# Reading a nanobody interface on a DUF86 protein

The target is a DUF86 domain-containing protein, or possibly one domain of it. The site of interest is a short loop together with neighbouring helical surfaces rich in charged side chains.

Target sequence: MKDIKPFLRHIIDECEYLENASRNLEFEQFIKDETLKRAFVRSLEIIGEAAKNIPDDIKNKYKHIPWKQIAGLRDVLIHKYFGVDYKNVWKIVKEDIPKLKEDISKILEGLK

Starting nanobody (VHH): EVQLVESGGGLVQAGGSLRLSCVASGITIKNHNLAWYRQPPGNERDWVATIMNGMTEYADSVKGRFTVSRDNAKNTLYLQMNSLEPEDTATYYCWDGDIDIWGQGTLVTVSS

Here is the predicted structure of the unmutated complex.
């Protein structure tokens, strides 16, 4: 059996970074900070890549998680011709990342 | 008592539209991952759509025709179904994946 725990931990670690870095941050501060903008995009890319490595049998057990959308985060956020949609990056970090961390943590705990 | 109650099903001609509602009581669905499933007559229950806070995912068979949404203030999950086809005939169920509860279902019949 493929060990998936490292991929789950990668997702959790990146979610923790995103939560911590955005906790007391406003959008107006985020959009002006070139380092944070790049860091947030990179963390979302790492989350998406790790999600691609989660086997279908696990994904089928946790169908309430939108695995395809998570795996495709890079493609949603980065357009070849238009650059990065940082408003959408911010929205995902504030609205979806805390819930994703909770959901992935439950999967990891269930593997003990 | 925690309940999910679907409504809005009925008889509709092919090409028509329906909007299904799923009203939750006894819990607040904010931050829960929610989904729609359907069970065609004599068949197994099939996944239709999932909604996390800002992310949605659809089965290939309904992509572009169906839209899942939620109104947290009304504690309600919706499924807008457009361009209905006879193969969409099924009992439609809402599901709260965070607490693993199902609604009772609402029947949709699409006539040719």

All structures and outcomes here are computed predictions, not measurements, and real binding may differ. Numbering runs sequentially along each chain and follows no antibody scheme. Residues belong to the binder unless marked as the target's.

At the start, CDR2 lies along target residues K63 to Q69 and reaches target E95 and D96, while CDR1 and CDR3 meet target H64 and K99. Each step makes substitutions in the best design so far, the incumbent, and is judged against it. Substitutions carry forward only when their variant becomes the incumbent.

## CDR3 and the target loop

Step 1 substitutes D to Y at position 98. D98 forms a salt bridge with target K99, though it also sits near the like charges of target E102 and D103. The model suggests that this leaves affinity far lower than before, and it finds no reliable arrangement of the complex. The salt bridge probably outweighs the nearby repulsion, and the bulky ring may add a cost.

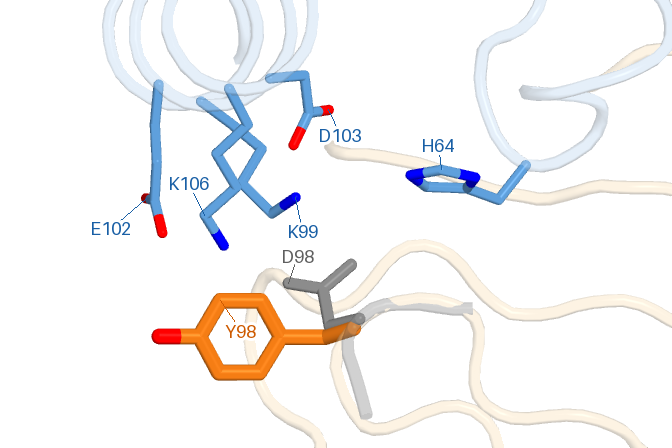
D to Y at position 98, overlaid on the incumbent's pose, with the old side chain gray, the new one orange and target residues, including K99, E102 and D103, blue. The close-ups each come from a single predicted structure, whose polar contacts are dashed; only those that persist from model to model count as bonds in the text.

Step 2 substitutes E to D at position 57 and G to A at position 97. E57 rests against target P66, K68 and Q69 and hydrogen-bonds to the backbone of target W67 and K68; G97 only grazes target H64. This sequence is predicted to bind more tightly and becomes the incumbent. The shorter D57 keeps those hydrogen bonds, M55 takes over the contact with target Q69, and A97 settles against target H64. Either a less flexible acid or the added methyl group could explain the gain.

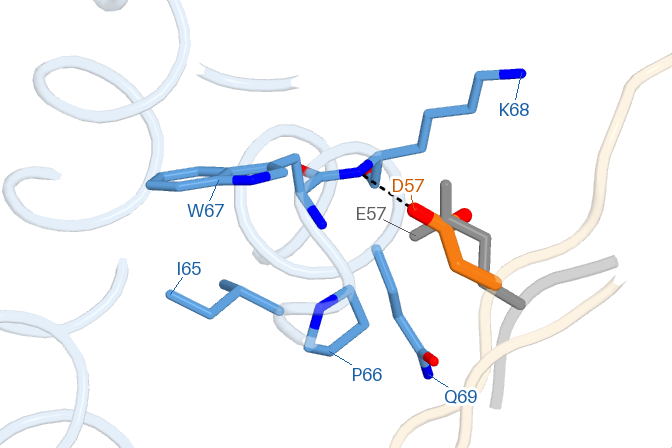
E to D at position 57, beside target P66, W67, K68 and Q69.

Step 3 substitutes N to Q at position 33 and D to E at position 57. N33, in CDR1, lies against target H64 and hydrogen-bonds to its backbone and to target K99 and D103; D57 holds the backbone of target W67 and K68. Upon these changes, the modelled complex forms far less readily, with no dependable placement. Since the starting design accommodates E57, the longer amide at 33 is the likelier cause.

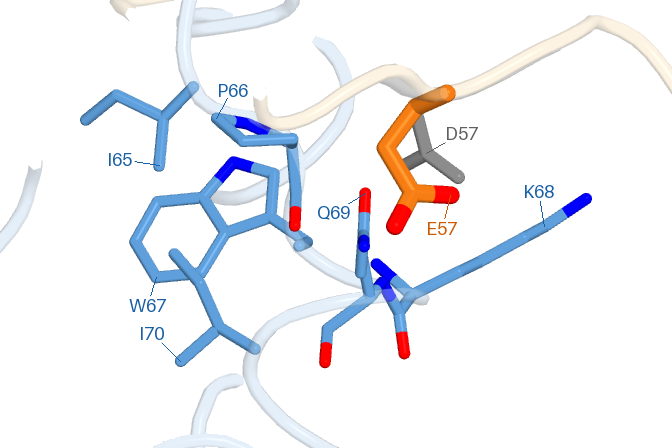
D to E at position 57, overlaid on the incumbent's pose near target W67 and K68.

Step 4 substitutes N to G at position 31 and D to A at position 98. N31 brushes target K99, the salt-bridge partner of D98. If the binder undergoes both changes, its complex is expected to form far less readily. Its docking becomes uncertain. Loss of the charge pair fits step 1, although glycine may also loosen CDR1.

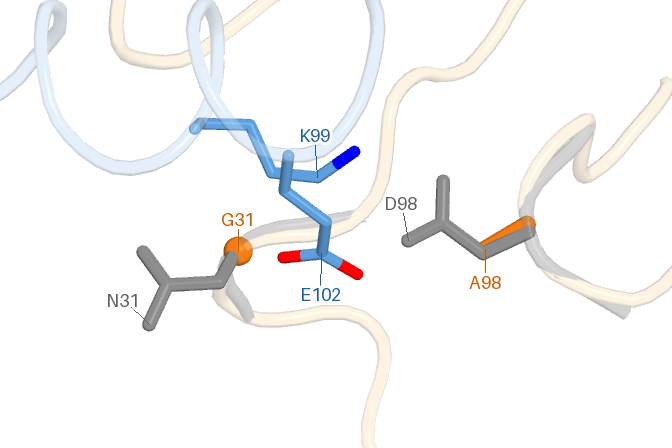
D to A at position 98 and N to G at position 31, overlaid on the incumbent's pose near target K99 and E102.

Step 5 substitutes Y to W at position 58 and D to I at position 98. Y58 scarcely reaches target K68, while D98 pairs with target K99. Against the incumbent, the variant ranks far lower for predicted binding and has no settled pose. The effect of W58 cannot be separated, but aromatic, small and branched replacements at 98 now share an outcome, suggesting that the charge matters.

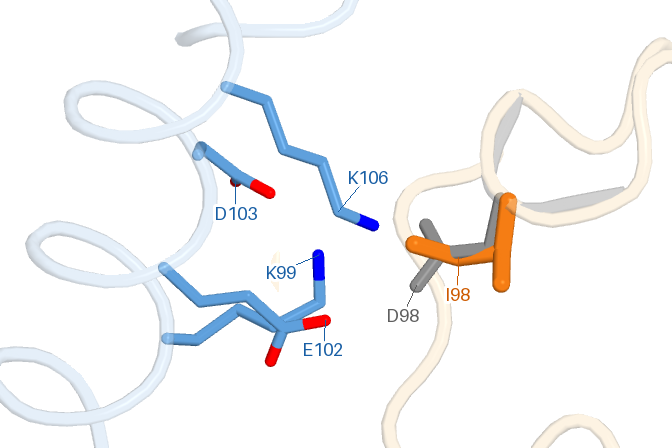
D to I at position 98, overlaid on the incumbent's pose near target K99, E102 and D103.

## CDR2 and the surroundings of target H64

Step 6 substitutes G to S at position 54 and D to E at position 57. G54 hydrogen-bonds through its backbone to target D96, and D57 holds the backbone of target W67 and K68. The pair seems to help predicted binding, and the variant becomes the incumbent. S54 adds a side-chain hydrogen bond to target D96, the likely benefit. E57 gains a bond to the backbone of target Q69, while T56 loses its bond to that residue.

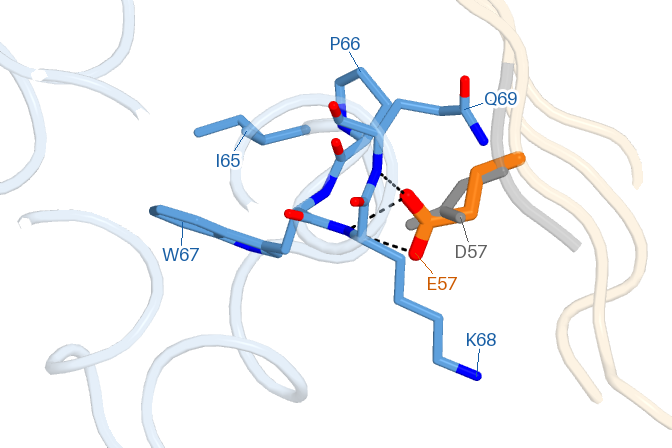
D to E at position 57, beside target W67, K68 and Q69.

Step 7 substitutes N to Y at position 33 and S to G at position 54. Here N33 bonds to target D103 and the backbone of target H64, and S54 bonds to target D96. The model puts affinity far lower than before and cannot place the binder with confidence. Earlier designs dock with G54, so crowding by the tyrosine ring is the stronger suspect.

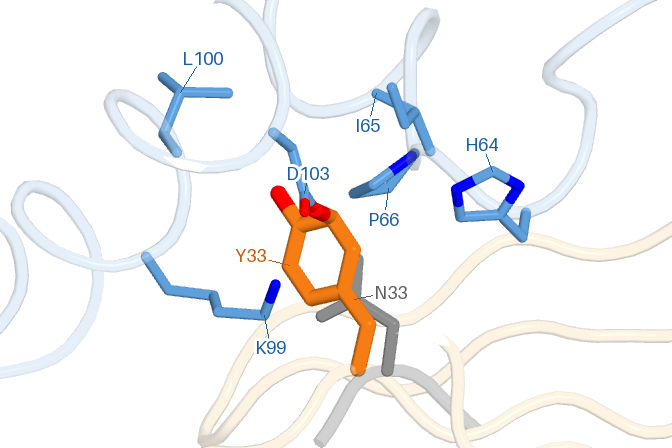
N to Y at position 33, among target H64, K99 and D103.

Step 8 substitutes N to K at position 33 and T to M at position 50. Both old residues touch target H64, and T50 also bonds to the backbone of target K63. This sequence is predicted to bind far more loosely, with no clear docking geometry. Long side chains may not fit around the histidine, and methionine lacks threonine's hydroxyl; either substitution could be responsible.

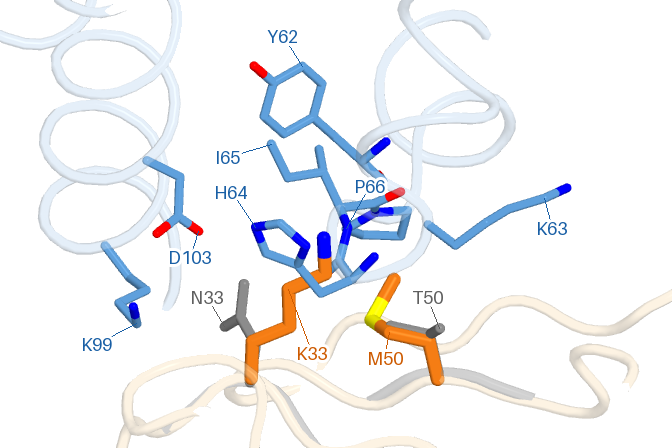
N to K at position 33 and T to M at position 50, overlaid on the incumbent's pose near target K63, H64 and K99.

Step 9 substitutes E to D at position 57. E57 lies against target P66 and K68 and bonds to the backbone of target W67, K68 and Q69. Upon this change, the modelled complex forms more readily, giving a new incumbent. D57 gives up the bond to target Q69, but the backbones of T56 and Y58 now bond to target Q69 and K68 respectively. M55 shifts from target L73 and I92 to target I70. The shorter acid probably lets CDR2 seat better. This design differs from that of step 2 only by S54, which supports the serine too.

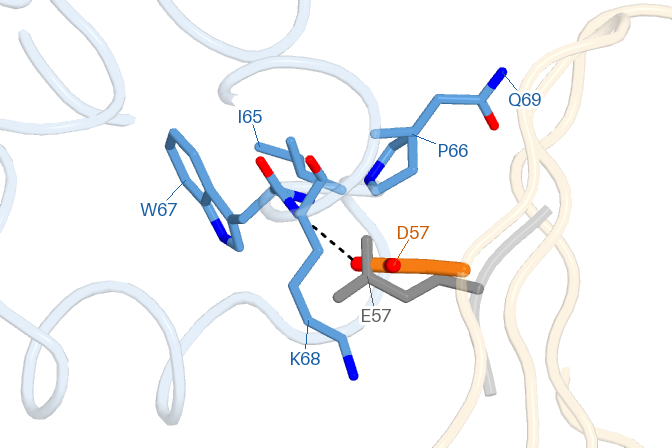
E to D at position 57, beside target P66, W67, K68 and Q69.

## The CDR2 tip and the target helices

Step 10 substitutes S to K at position 54 and W to L at position 95. S54 bonds to target D96, and W95, in CDR3, leans on target H64. With both changes, the complex is expected to form far less readily. K54 gains a salt bridge with target E95 but lacks the side-chain bond to target D96. L95 makes no consistent contact, and N33 loses its bond to target K99. The new charge pair apparently cannot repay these losses.

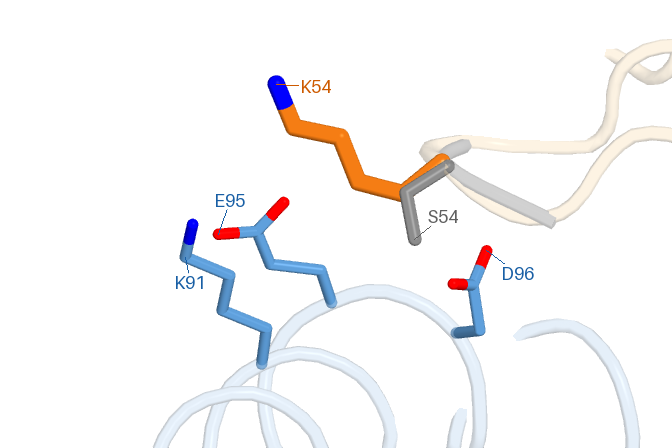
S to K at position 54, near target K91, E95 and D96.

Step 11 substitutes N to G at position 31 and M to S at position 55. N31 skims target K99, whereas M55 nestles among target P66, Q69, I70 and D96. Compared with the incumbent, the variant ranks far lower for predicted binding, and its placement is unresolved. Serine probably leaves methionine's space unfilled, though G31, also present in step 4, may contribute.

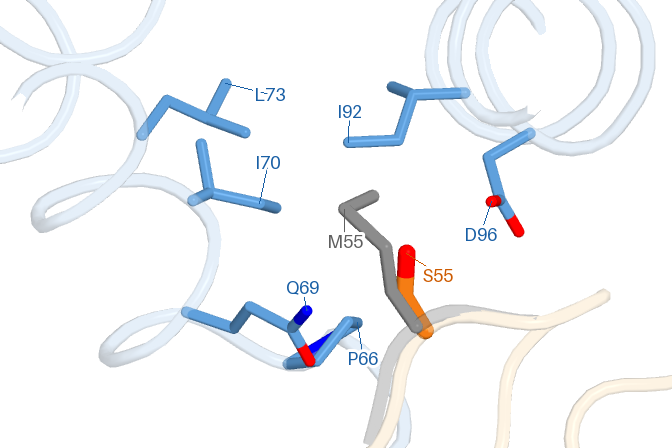
M to S at position 55, overlaid on the incumbent's pose near target P66, Q69, I70 and D96.

Step 12 substitutes N to Y at position 53 and S to T at position 54. N53 bonds to the backbone of target E95, and both residues bond to target D96. The pair seems to hurt predicted binding badly. Y53 lies against target E95 and D96 but loses the bond to the former; T54 keeps serine's bonds and touches target K91. N33 also releases target K99. Added packing seems a poor exchange for these hydrogen bonds.

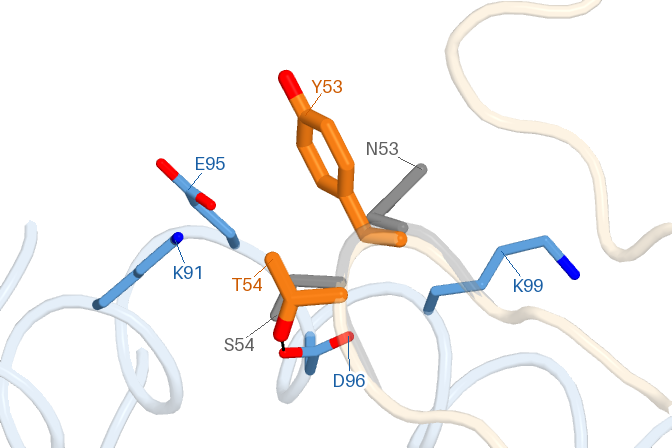
S to T at position 54 and N to Y at position 53, near target K91, E95 and D96.

## Either side of target P66

Step 13 substitutes N to D at position 33 and M to Y at position 55. N33 bonds to target H64, K99 and D103, while M55 fills the space by target P66 and I70. The model suggests far lower affinity and offers no trustworthy pose. D33 cannot donate side-chain hydrogen bonds and may repel target D103, and a rigid ring may not fit where methionine bends.

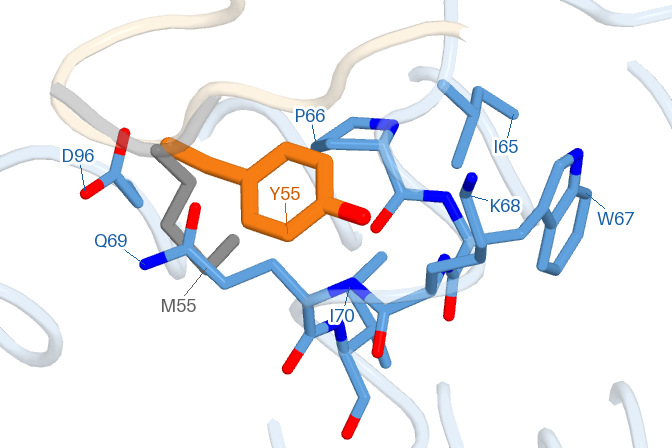
M to Y at position 55, overlaid on the incumbent's pose near target P66, Q69 and I70.

Step 14 substitutes N to Y at position 33 and M to G at position 55, starting from those same contacts around target H64 and P66. This sequence is predicted to bind far more loosely, and no well-defined complex emerges. Tyrosine may crowd its site, as suspected in step 7, while glycine removes all side-chain packing at 55.

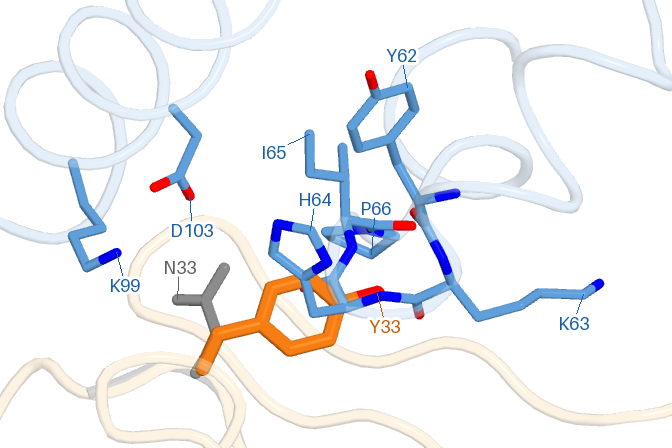
N to Y at position 33, overlaid on the incumbent's pose near target H64, K99 and D103.

Step 15 substitutes N to S at position 31 and D to E at position 57. N31 lightly touches target K99, and D57 holds the backbone of target W67 and K68. Upon these changes, the modelled complex forms far less readily. S31 stays peripheral and E57 adds a bond to target Q69, but N33 loses its bond to target K99, N53 its bond to target D96, and M52 its contact with target L100. The longer acid may shift the binder, consistent with step 9, though S31 may share in so large a drop.

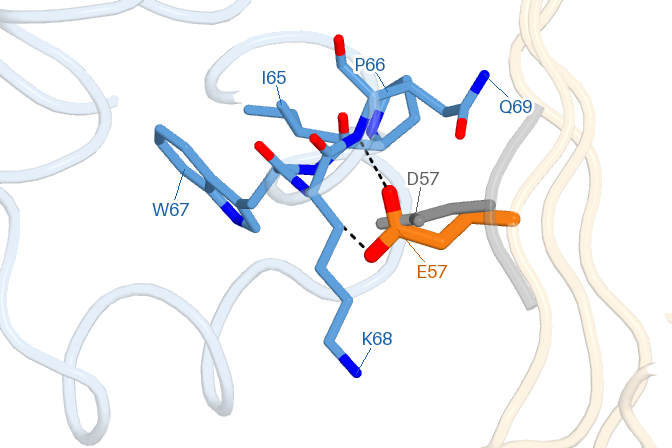
D to E at position 57, beside target W67, K68 and Q69.

Step 16 substitutes T to S at position 50 and Y to S at position 58. T50 touches target H64 and bonds to target K63; the Y58 backbone bonds to target K68. If the binder takes both serines, its complex is expected to form less readily. Those contacts survive, yet N33 loses its bonds to target H64 and K99. The larger side chains may support the interface indirectly.

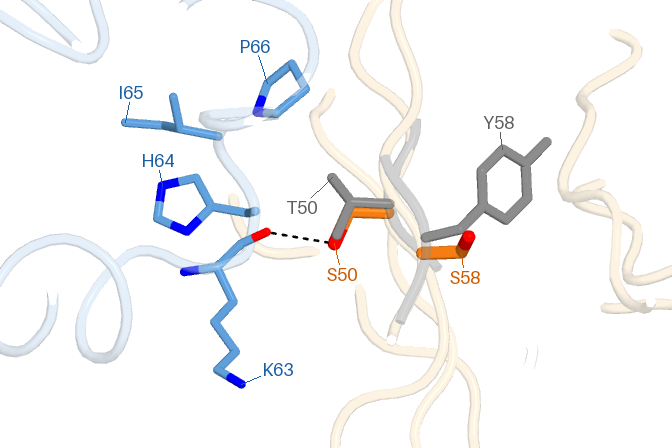
T to S at position 50 and Y to S at position 58, with target K63, H64 and P66.

Step 17 substitutes N to P at position 33 and Y to F at position 58. N33 links target H64, K99 and D103, and the Y58 backbone bonds to target K68. Against the incumbent, the variant ranks lower for predicted binding. F58 keeps the backbone bond, while P33 touches target H64 and K99 without hydrogen bonding. A compact, neutral residue apparently preserves docking, with the missing bonds the likely cost.

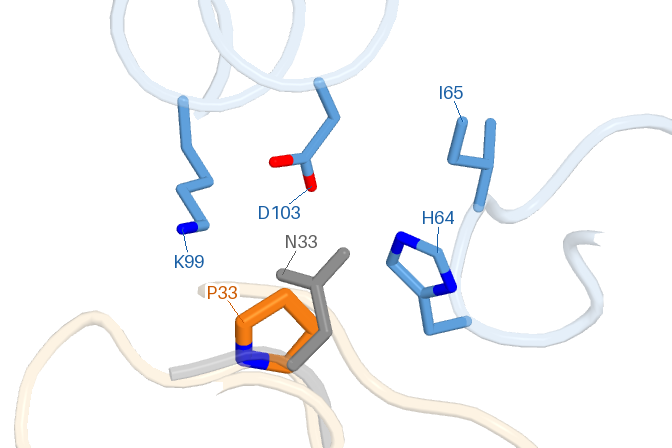
N to P at position 33, among target H64, K99 and D103.

## The interface as a whole

The best design is the incumbent from step 9, predicted to bind far better than the start. It carries G to S at position 54, E to D at position 57 and G to A at position 97.

Final sequence: EVQLVESGGGLVQAGGSLRLSCVASGITIKNHNLAWYRQPPGNERDWVATIMNSMTDYADSVKGRFTVSRDNAKNTLYLQMNSLEPEDTATYYCWDADIDIWGQGTLVTVSS

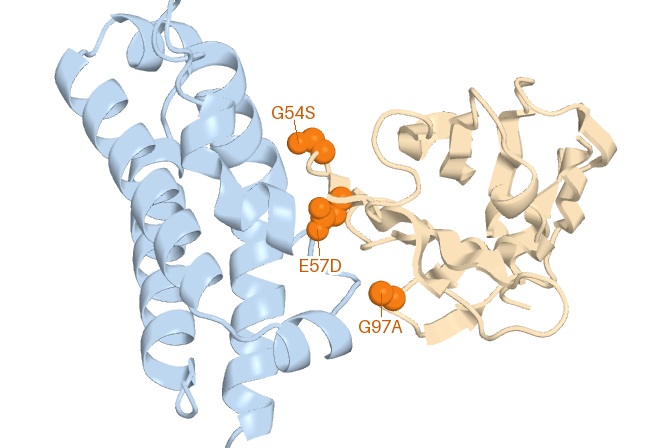
The whole final complex, with the target pale blue, the binder pale orange and side chains that differ from the start as orange spheres.

The predictions favor short polar side chains at the hydrogen-bonding positions: N33 between target H64, K99 and D103, S54 at target D96, and D57 against the backbone of target W67 and K68. They also favor keeping the acid at 98 opposite target K99.

Around these anchors, the models favor flexible hydrophobic packing by M55 beside target P66, an amide at 53 for the backbone of target E95, and T50, W95 and A97 around target H64. These preferences are less certain because they, like that for N33, rest on paired substitutions. M52 also contacts target P66, K99 and L100, and framework W47 and D60 meet target K63 and K68 respectively, but none of these is varied.

The predictions argue against bulk or charge at 33, a neutral residue at 98, a longer acid at 57, and tiny or aromatic residues at 55. On this surface, they tend to favor new contacts that leave the existing hydrogen-bond network intact.